# Editing a minibinder against a carboxymuconolactone decarboxylase family protein

The target is a carboxymuconolactone decarboxylase family protein from Planctomycetota.

Target sequence: MDMKTENQVDLEQELPRVFELLHEVHEEIAKTGIDSRLCHMVMLRASQINGCAFCIAYHLKDARQEGESQEKLDLLSAWQHVDLFTEGEKAALEYTEALTRLDRTDEHSRIRGVLLMHFNAKEVAGLTSIIGMINIWNRLQISTY

Starting binder: MTEEERRRRLFRRGMEIAMEVFRELVEEVRASTDDPEEVERAVLSGKPFMRMHAYHYVGVRLAREQ

Predicted starting complex, target first:
């Protein structure tokens, strides 16, 4: 007998109100006005770092549907070493990595300073929030592995 | 059009897009395994993530379609 699903928990079925609220929170974060293509890159990069296979595949397809360059998506994990990303995109990607790995907390002030050269305070708050949110979604998805 | 009506229209559109991508990904899982329970797990675990994309679509569009 294949018991692959024996220990699975359907999180949304068990906690439907929690998932409703998470979706509503996500919509509110998205309404902060952060550029959609940048959000896709941020969510994809966090998903790569966390190893969320379904999330990675989904974000790749979603970004392609919105017209993002296949070359940029293919080289996203090497963003600091290629000349394909604007300085604002690089700042957002560095921030994404820092907030996802949480192993460079003494650099956060410097990274925010670079972000503020490219984004206003509301946009930085939105970026911070979307990074936190995708890390939640990644963990919820990975919990089923 | 009221803001509520616009949100509902955007949500329908966002769901259509999100479901198309989701269906393609599930078919890729189905093609990669002979285990129907693995396909079922992918569907159950992926639905909340798929729905999240529809809400994301709505939020982005409401911010820009003022």
């Amino acid at each position: 007998m294949d018991m692959k699903t024996e220990n699975q928990v359907d999180l949304e079925q068990e906690l439907p109100r929690v998932f409703e609220l998470l979706h509503e929170v996500h919509e509110e974060i998205a309404k902060t006005g952060i550029d959609s293509r940048l959000c896709h890159m941020v969510m994809l990069r966090a998903s790569q770092i966390n190893g969320c296979a379904f999330c990675i595949a989904y974000h790749l397809k979603d970004a392609r549907q919105e017209g993002e360059s296949q070359e940029k998506l293919d080289l996203l994990s090497a963003w600091q070493h290629v000349d394909l990303f604007t300085e604002g995109e690089k700042a957002a990607l560095e921030y994404t990595e820092a907030l996802t790995r949480l192993d460079r907390t003494d650099e956060h002030s410097r990274i925010r300073g670079v972000l503020l050269m490219h984004f206003n305070a509301k946009e930085v708050a939105g970026l911070t929030s979307i990074i936190g949110m995708i890390n939640i979604w990644n963990r919820l998805q990975i919990s089923t592995y | 059009m009221t803001e509520e009506e616009r949100r509902r229209r955007l949500f329908r559109r966002g769901m259509e897009i999100a479901m198309e991508v989701f269906r393609e990904l599930v078919e890729e899982v189905r093609a990669s395994t002979d285990d129907p329970e693995e396909v079922e797990r992918a569907v159950l675990s992926g639905k909340p993530f798929m729905r999240m994309h529809a809400y994301h679509y709505v939020g982005v569009r409401l911010a820009r379609e003022q």

All structures and changes in binding described here are computed predictions, not experimental observations.

## Trial 1: Phe22Tyr and Met50Glu

What follows when both positions become more polar?

Result: The variant is far inferior by the score, and the model cannot place it reliably. Originally, binder Phe22 rests against target Phe54, and binder Met50 grazes target Tyr58. A hydroxyl or a charge may be costly beside these rings, though either edit could be responsible.

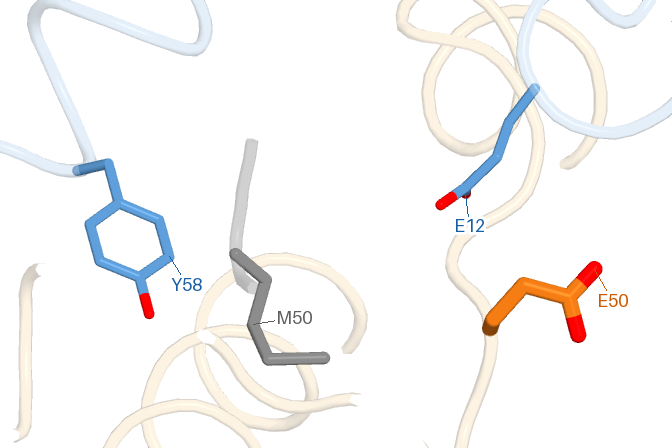
Met50Glu, overlaid on the earlier pose near target Glu12 and Tyr58, with the old side chain gray, the new one orange and target residues blue. These views use one predicted model apiece and draw its polar contacts as dashes; the discussion ignores those that don't recur across predictions.

## Trial 2: Glu37Lys and Tyr55Lys

How do lysines fare at these sites in helix 2?

Result: Binding is much less likely, by the model. Binder residue 37 moves from target Thr5 to Asp2, while residue 55 keeps target His23 but loses Glu27. Binder Phe49 also gives up target Cys55 and Tyr58 while gaining Gln141, suggesting a shift in the central packing.

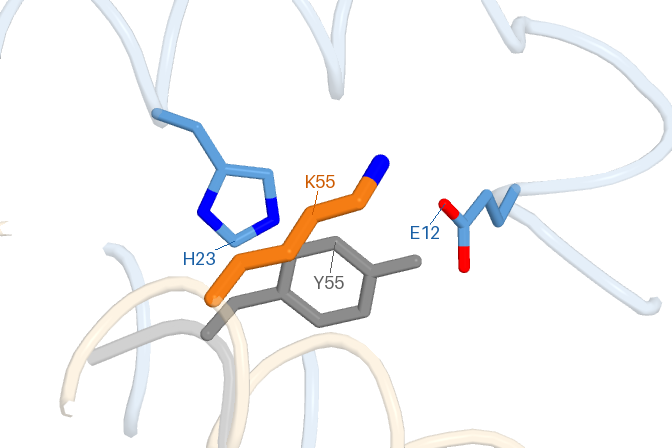
Tyr55Lys near target Glu12 and His23, with the old binder overlaid on the new pose.

## Trial 3: Leu25Tyr and Gly59Ile

What does added bulk do here?

Result: The score puts this pair far below the parent sequence, with no trustworthy pose. In the parent, binder Leu25 nestles among target Phe54, Ala57, Tyr58 and Lys61, and binder Gly59 skims target Glu27, Ala30 and Lys31. Either larger side chain could cause crowding.

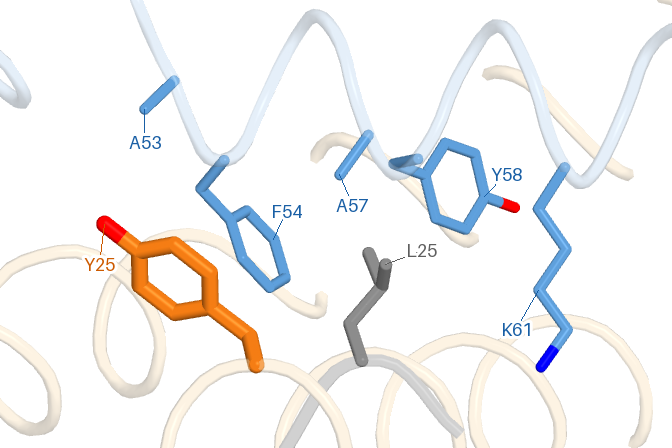
Leu25Tyr with target Ala53, Phe54, Ala57, Tyr58 and Lys61.

## Trial 4: Asp35Tyr

What happens with an aromatic residue in the binder's loop?

Result: The model finds binding far less likely and settles on no dependable arrangement. Binder Asp35 has no lasting target contact, so the contacts offer no explanation. It may help shape the turn between the helices.

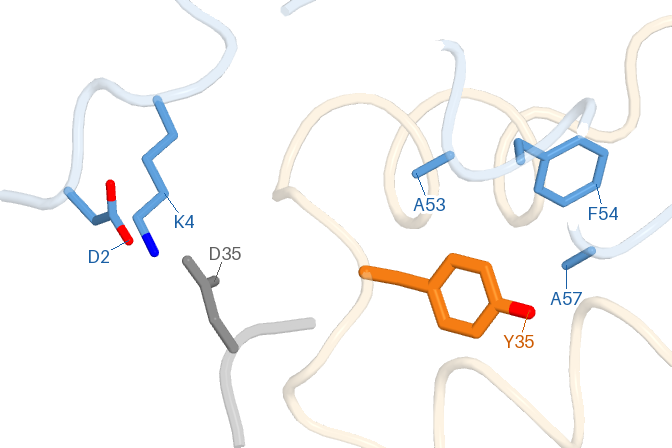
Asp35Tyr, overlaid on the earlier pose near target Asp2, Lys4, Ala53, Phe54 and Ala57.

## Trial 5: Ile17Met and Ala18Arg

How do longer side chains in helix 1 compare?

Result: They are inferior by the score. Binder residue 17 loses its faint touch on target Gln65. Binder Arg18 keeps the backbone hydrogen bond to target Tyr58, packs against that residue and forms a salt bridge with target Asp62. These gains leave the decline unexplained: extra contacts need not improve a design.

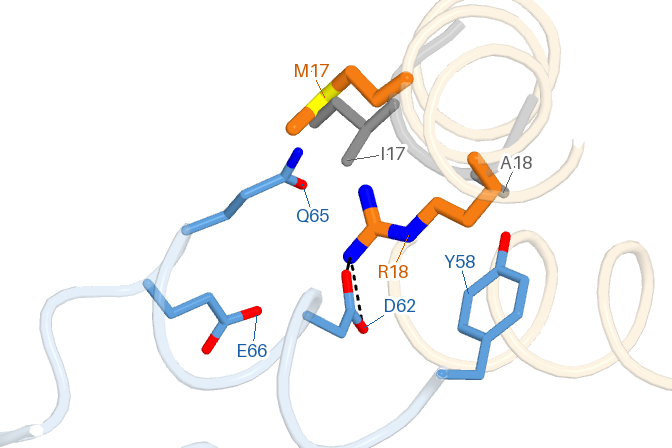
Ala18Arg and Ile17Met with target Tyr58, Asp62, Gln65 and Glu66.

## Trial 6: Lys47Arg

Does exchanging one positive residue for another matter?

Result: The variant is more likely to bind, by the model. Neither side chain makes a persistent target contact, so the reason is unclear. Lys47Arg enters the parent sequence.

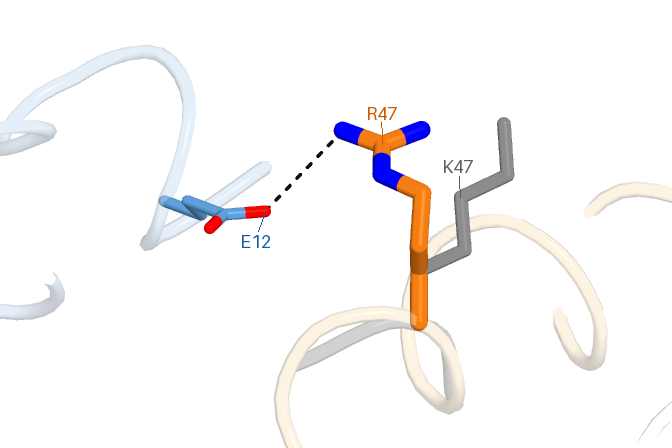
Lys47Arg near target Glu12.

## Trial 7: Leu25Ile and Ala42Val

What do branched hydrophobic replacements do?

Result: This pair is superior by the score, and both edits are carried forward. Binder Ile25 retains leucine's partners, target Phe54, Ala57, Tyr58 and Lys61. Binder Val42 reaches target Phe54, whereas alanine had no steady partner. Binder Arg41 also gains a hydrogen bond to target Thr144 and packing against Tyr145. Fuller nonpolar coverage of Phe54 may help, but neither edit is tested alone.

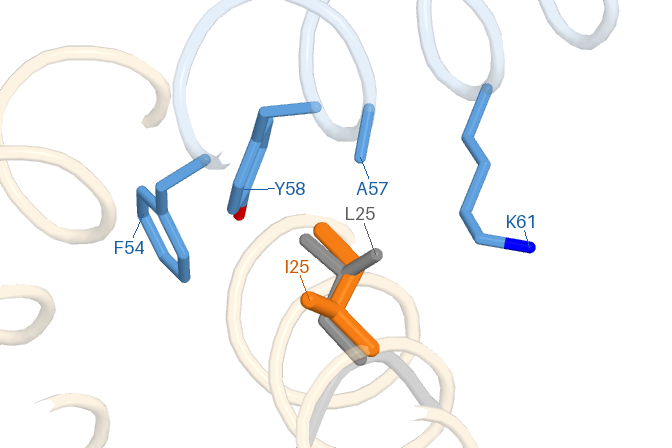
Leu25Ile with target Phe54, Ala57, Tyr58 and Lys61.

## Trial 8: Tyr55Asn

What if a small amide replaces this ring?

Result: By the model, binding becomes much less likely. Binder Tyr55 lies against target His23 and Glu27, which asparagine hardly reaches. Binder Pro48 loses its backbone hydrogen bond to His23, and binder Arg51 switches its salt bridge from target Glu12 to Glu20. The broad ring probably steadies this region, consistent with the earlier lysine variant.

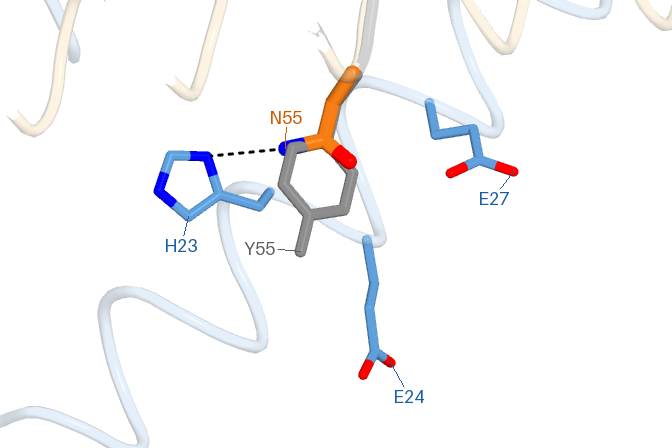
Tyr55Asn with target His23, Glu24 and Glu27.

## Trial 9: Arg7Glu and Phe22Trp

How does a charge reversal combine with a larger ring?

Result: The combination is far inferior by the score. Binder residue 7 loses its salt bridge to target Glu27 and now shares that residue's charge. Binder Trp22 keeps target Phe54 but loses the Tyr58 contact that phenylalanine makes in this parent. Both losses could contribute.

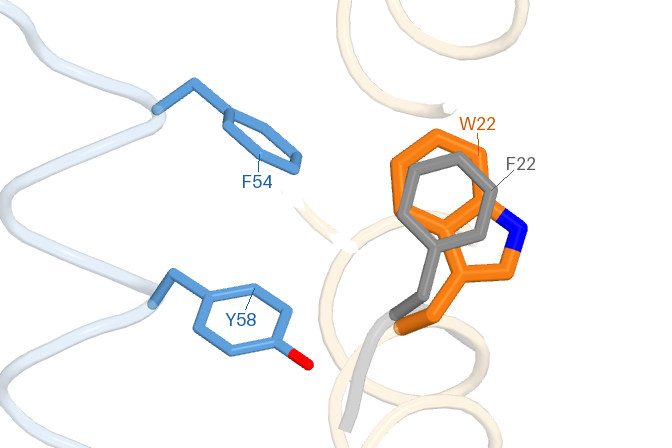
Phe22Trp with target Phe54 and Tyr58.

## Trial 10: Arg51Val

What changes when this arginine becomes short and neutral?

Result: The model rates the variant less likely to bind. Binder Val51 still meets target His23 but cannot form arginine's salt bridge with target Glu12. Farther away, binder Glu24 loses its bridge to target Lys61, and binder Arg41 releases target Thr144 and Tyr145. The charge pairing at position 51 plausibly helps seat the binder.

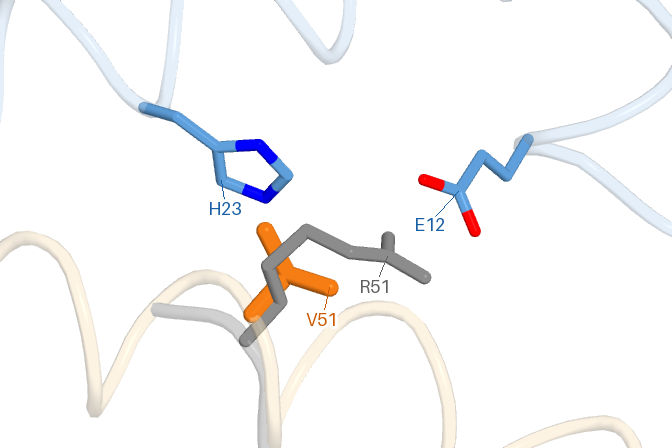
Arg51Val with target Glu12 and His23.

## Trial 11: Arg51Lys and Val58Lys

How do lysines behave opposite the target's glutamates?

Result: The variant is much inferior by the score. Binder Lys51 preserves the contacts with target Glu12 and His23, and binder Lys58 adds a salt bridge to valine's packing on target Glu27. However, binder Arg41 loses target Thr144 and Tyr145, and binder Met50 loses target Tyr58. Matching charges is evidently not enough, though the responsible edit is unknown.

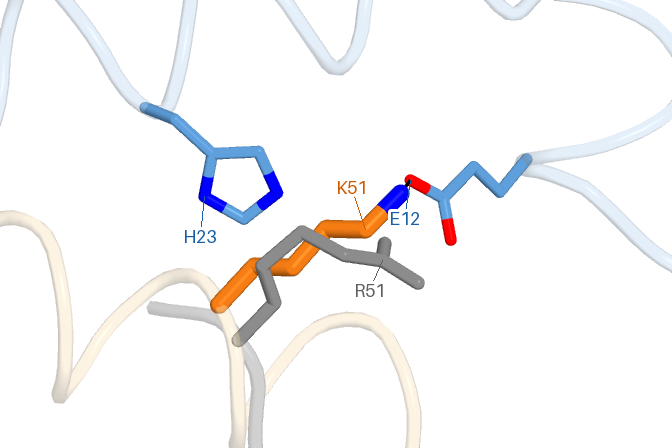
Arg51Lys with target Glu12 and His23.

## Trial 12: Ala18Phe and Met50Trp

What comes of placing aromatic residues beside target Tyr58?

Result: Predicted binding is far less likely, and no credible pose emerges. In the parent sequence, binder Ala18 makes a backbone hydrogen bond to Tyr58, and binder Met50 leans against it. The new rings may overfill this space together.

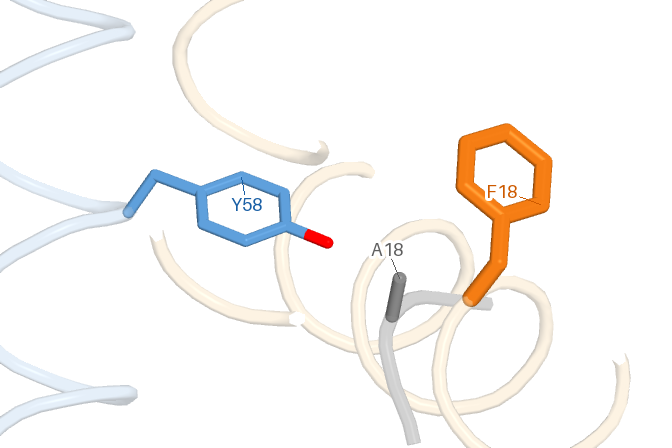
Ala18Phe, overlaid on the earlier pose beside target Tyr58.

## Trial 13: Val21Ile and Leu44Arg

What do an extra carbon and a new positive charge bring?

Result: The pair is superior by the score, and both join the parent sequence. Binder Ile21 extends valine's packing on target Tyr58 and Lys61 to Asp62 and Gln65. Where leucine only brushed target Asp10, binder Arg44 packs against it and forms a salt bridge. Binder Ser45 gains a backbone hydrogen bond to target Gln141. Better filling and complementary charge may both contribute.

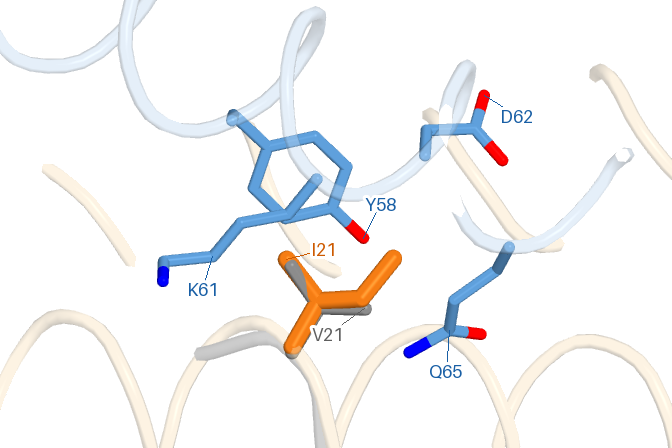
Val21Ile with target Tyr58, Lys61, Asp62 and Gln65.

## Trial 14: Ile21Val and Ala63Asp

What happens when valine returns and an acid appears near the binder's end?

Result: Binding is less likely, by the model. Binder Val21 no longer reaches target Asp62 or Gln65. Despite its opposite charge, binder Asp63 only grazes target Lys31, against which alanine packed, and binder Leu62 loses that lysine too. The outcome fits a preference for Ile21 without isolating it.

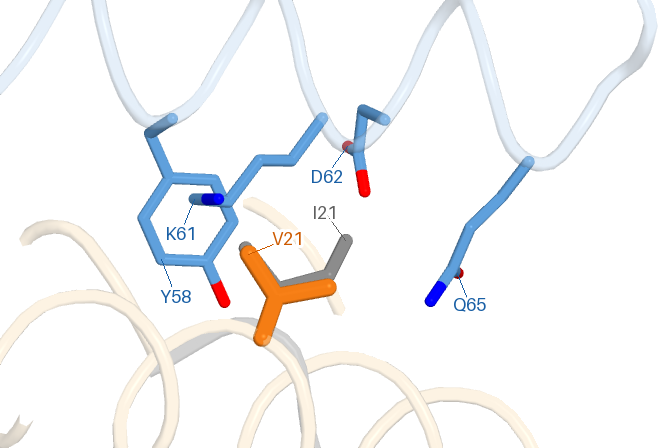
Ile21Val with target Tyr58, Lys61, Asp62 and Gln65.

## Trial 15: Phe22Leu

What is the effect of an aliphatic side chain here?

Result: By the score, leucine is far inferior. It still touches target Phe54, but binder Ala18 loses its hydrogen bond to target Tyr58, binder Ser45 its packing on target Thr144, and binder Phe49 its contact with target Ile134. Since the tyrosine and tryptophan variants also fare badly, albeit with other edits, phenylalanine's particular shape and nonpolar ring may matter.

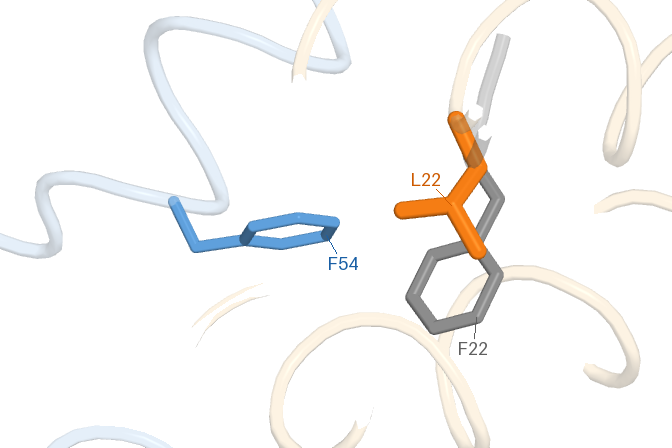
Phe22Leu with target Phe54.

## Trial 16: Glu28Pro

How does helix 1 respond to proline?

Result: The model makes binding much less likely. Binder Glu28's salt bridge to target Lys61 disappears, as do the hydrogen bonds from binder Glu37 and Arg41 to target Thr5 and Thr144, respectively. Proline lacks a backbone NH and may distort the helix as well as removing the charge.

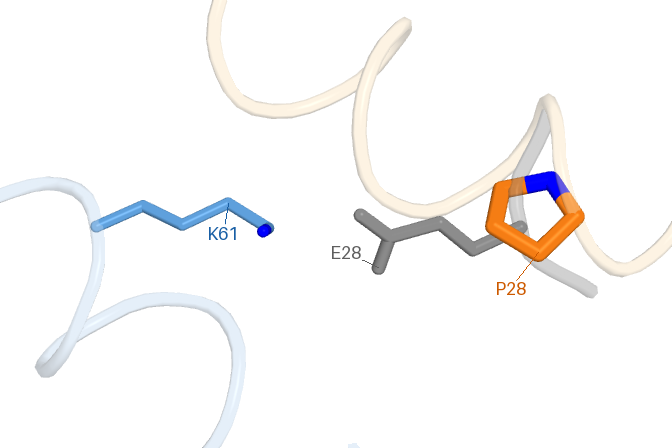
Glu28Pro with target Lys61.

## The resulting design

The best design comes from trial 13 and carries Val21Ile, Leu25Ile, Ala42Val, Leu44Arg and Lys47Arg. It is far superior to the start by the score, with a confidently predicted interface.

Final binder: MTEEERRRRLFRRGMEIAMEIFREIVEEVRASTDDPEEVERVVRSGRPFMRMHAYHYVGVRLAREQ

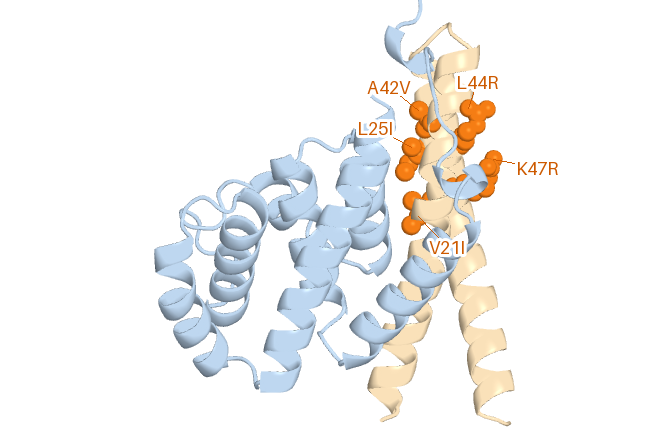
The final complex, with the target pale blue, the binder pale orange and side chains that differ from the start as orange spheres.

## What this target wants from a binder

The predictions favor closely fitted nonpolar side chains around target Phe54 and Tyr58: binder Ile21, Phe22, Ile25, Val42 and Met50. Binder Phe49, never edited, reaches both rings as well as target Ile134 and Trp137. Binder Met52, His53 and His56, also untested, extend the interface, with the histidines supplying hydrogen bonds. Position 55 appears to need a broad ring against target His23 and Glu27.

Around this core, the favored design pairs binder Arg7, Arg44 and Arg51 with target Glu27, Asp10 and Glu12, respectively, and binder Glu24 and Glu28 with target Lys61. Arg47 and Asp35 are preferred for reasons the contacts do not reveal.

The predictions argue against replacing Phe22, shrinking Tyr55 or putting proline at position 28. Paired edits also suggest avoiding bulky rings at positions 18, 25 and 50, and not chasing a new salt bridge at the expense of existing packing.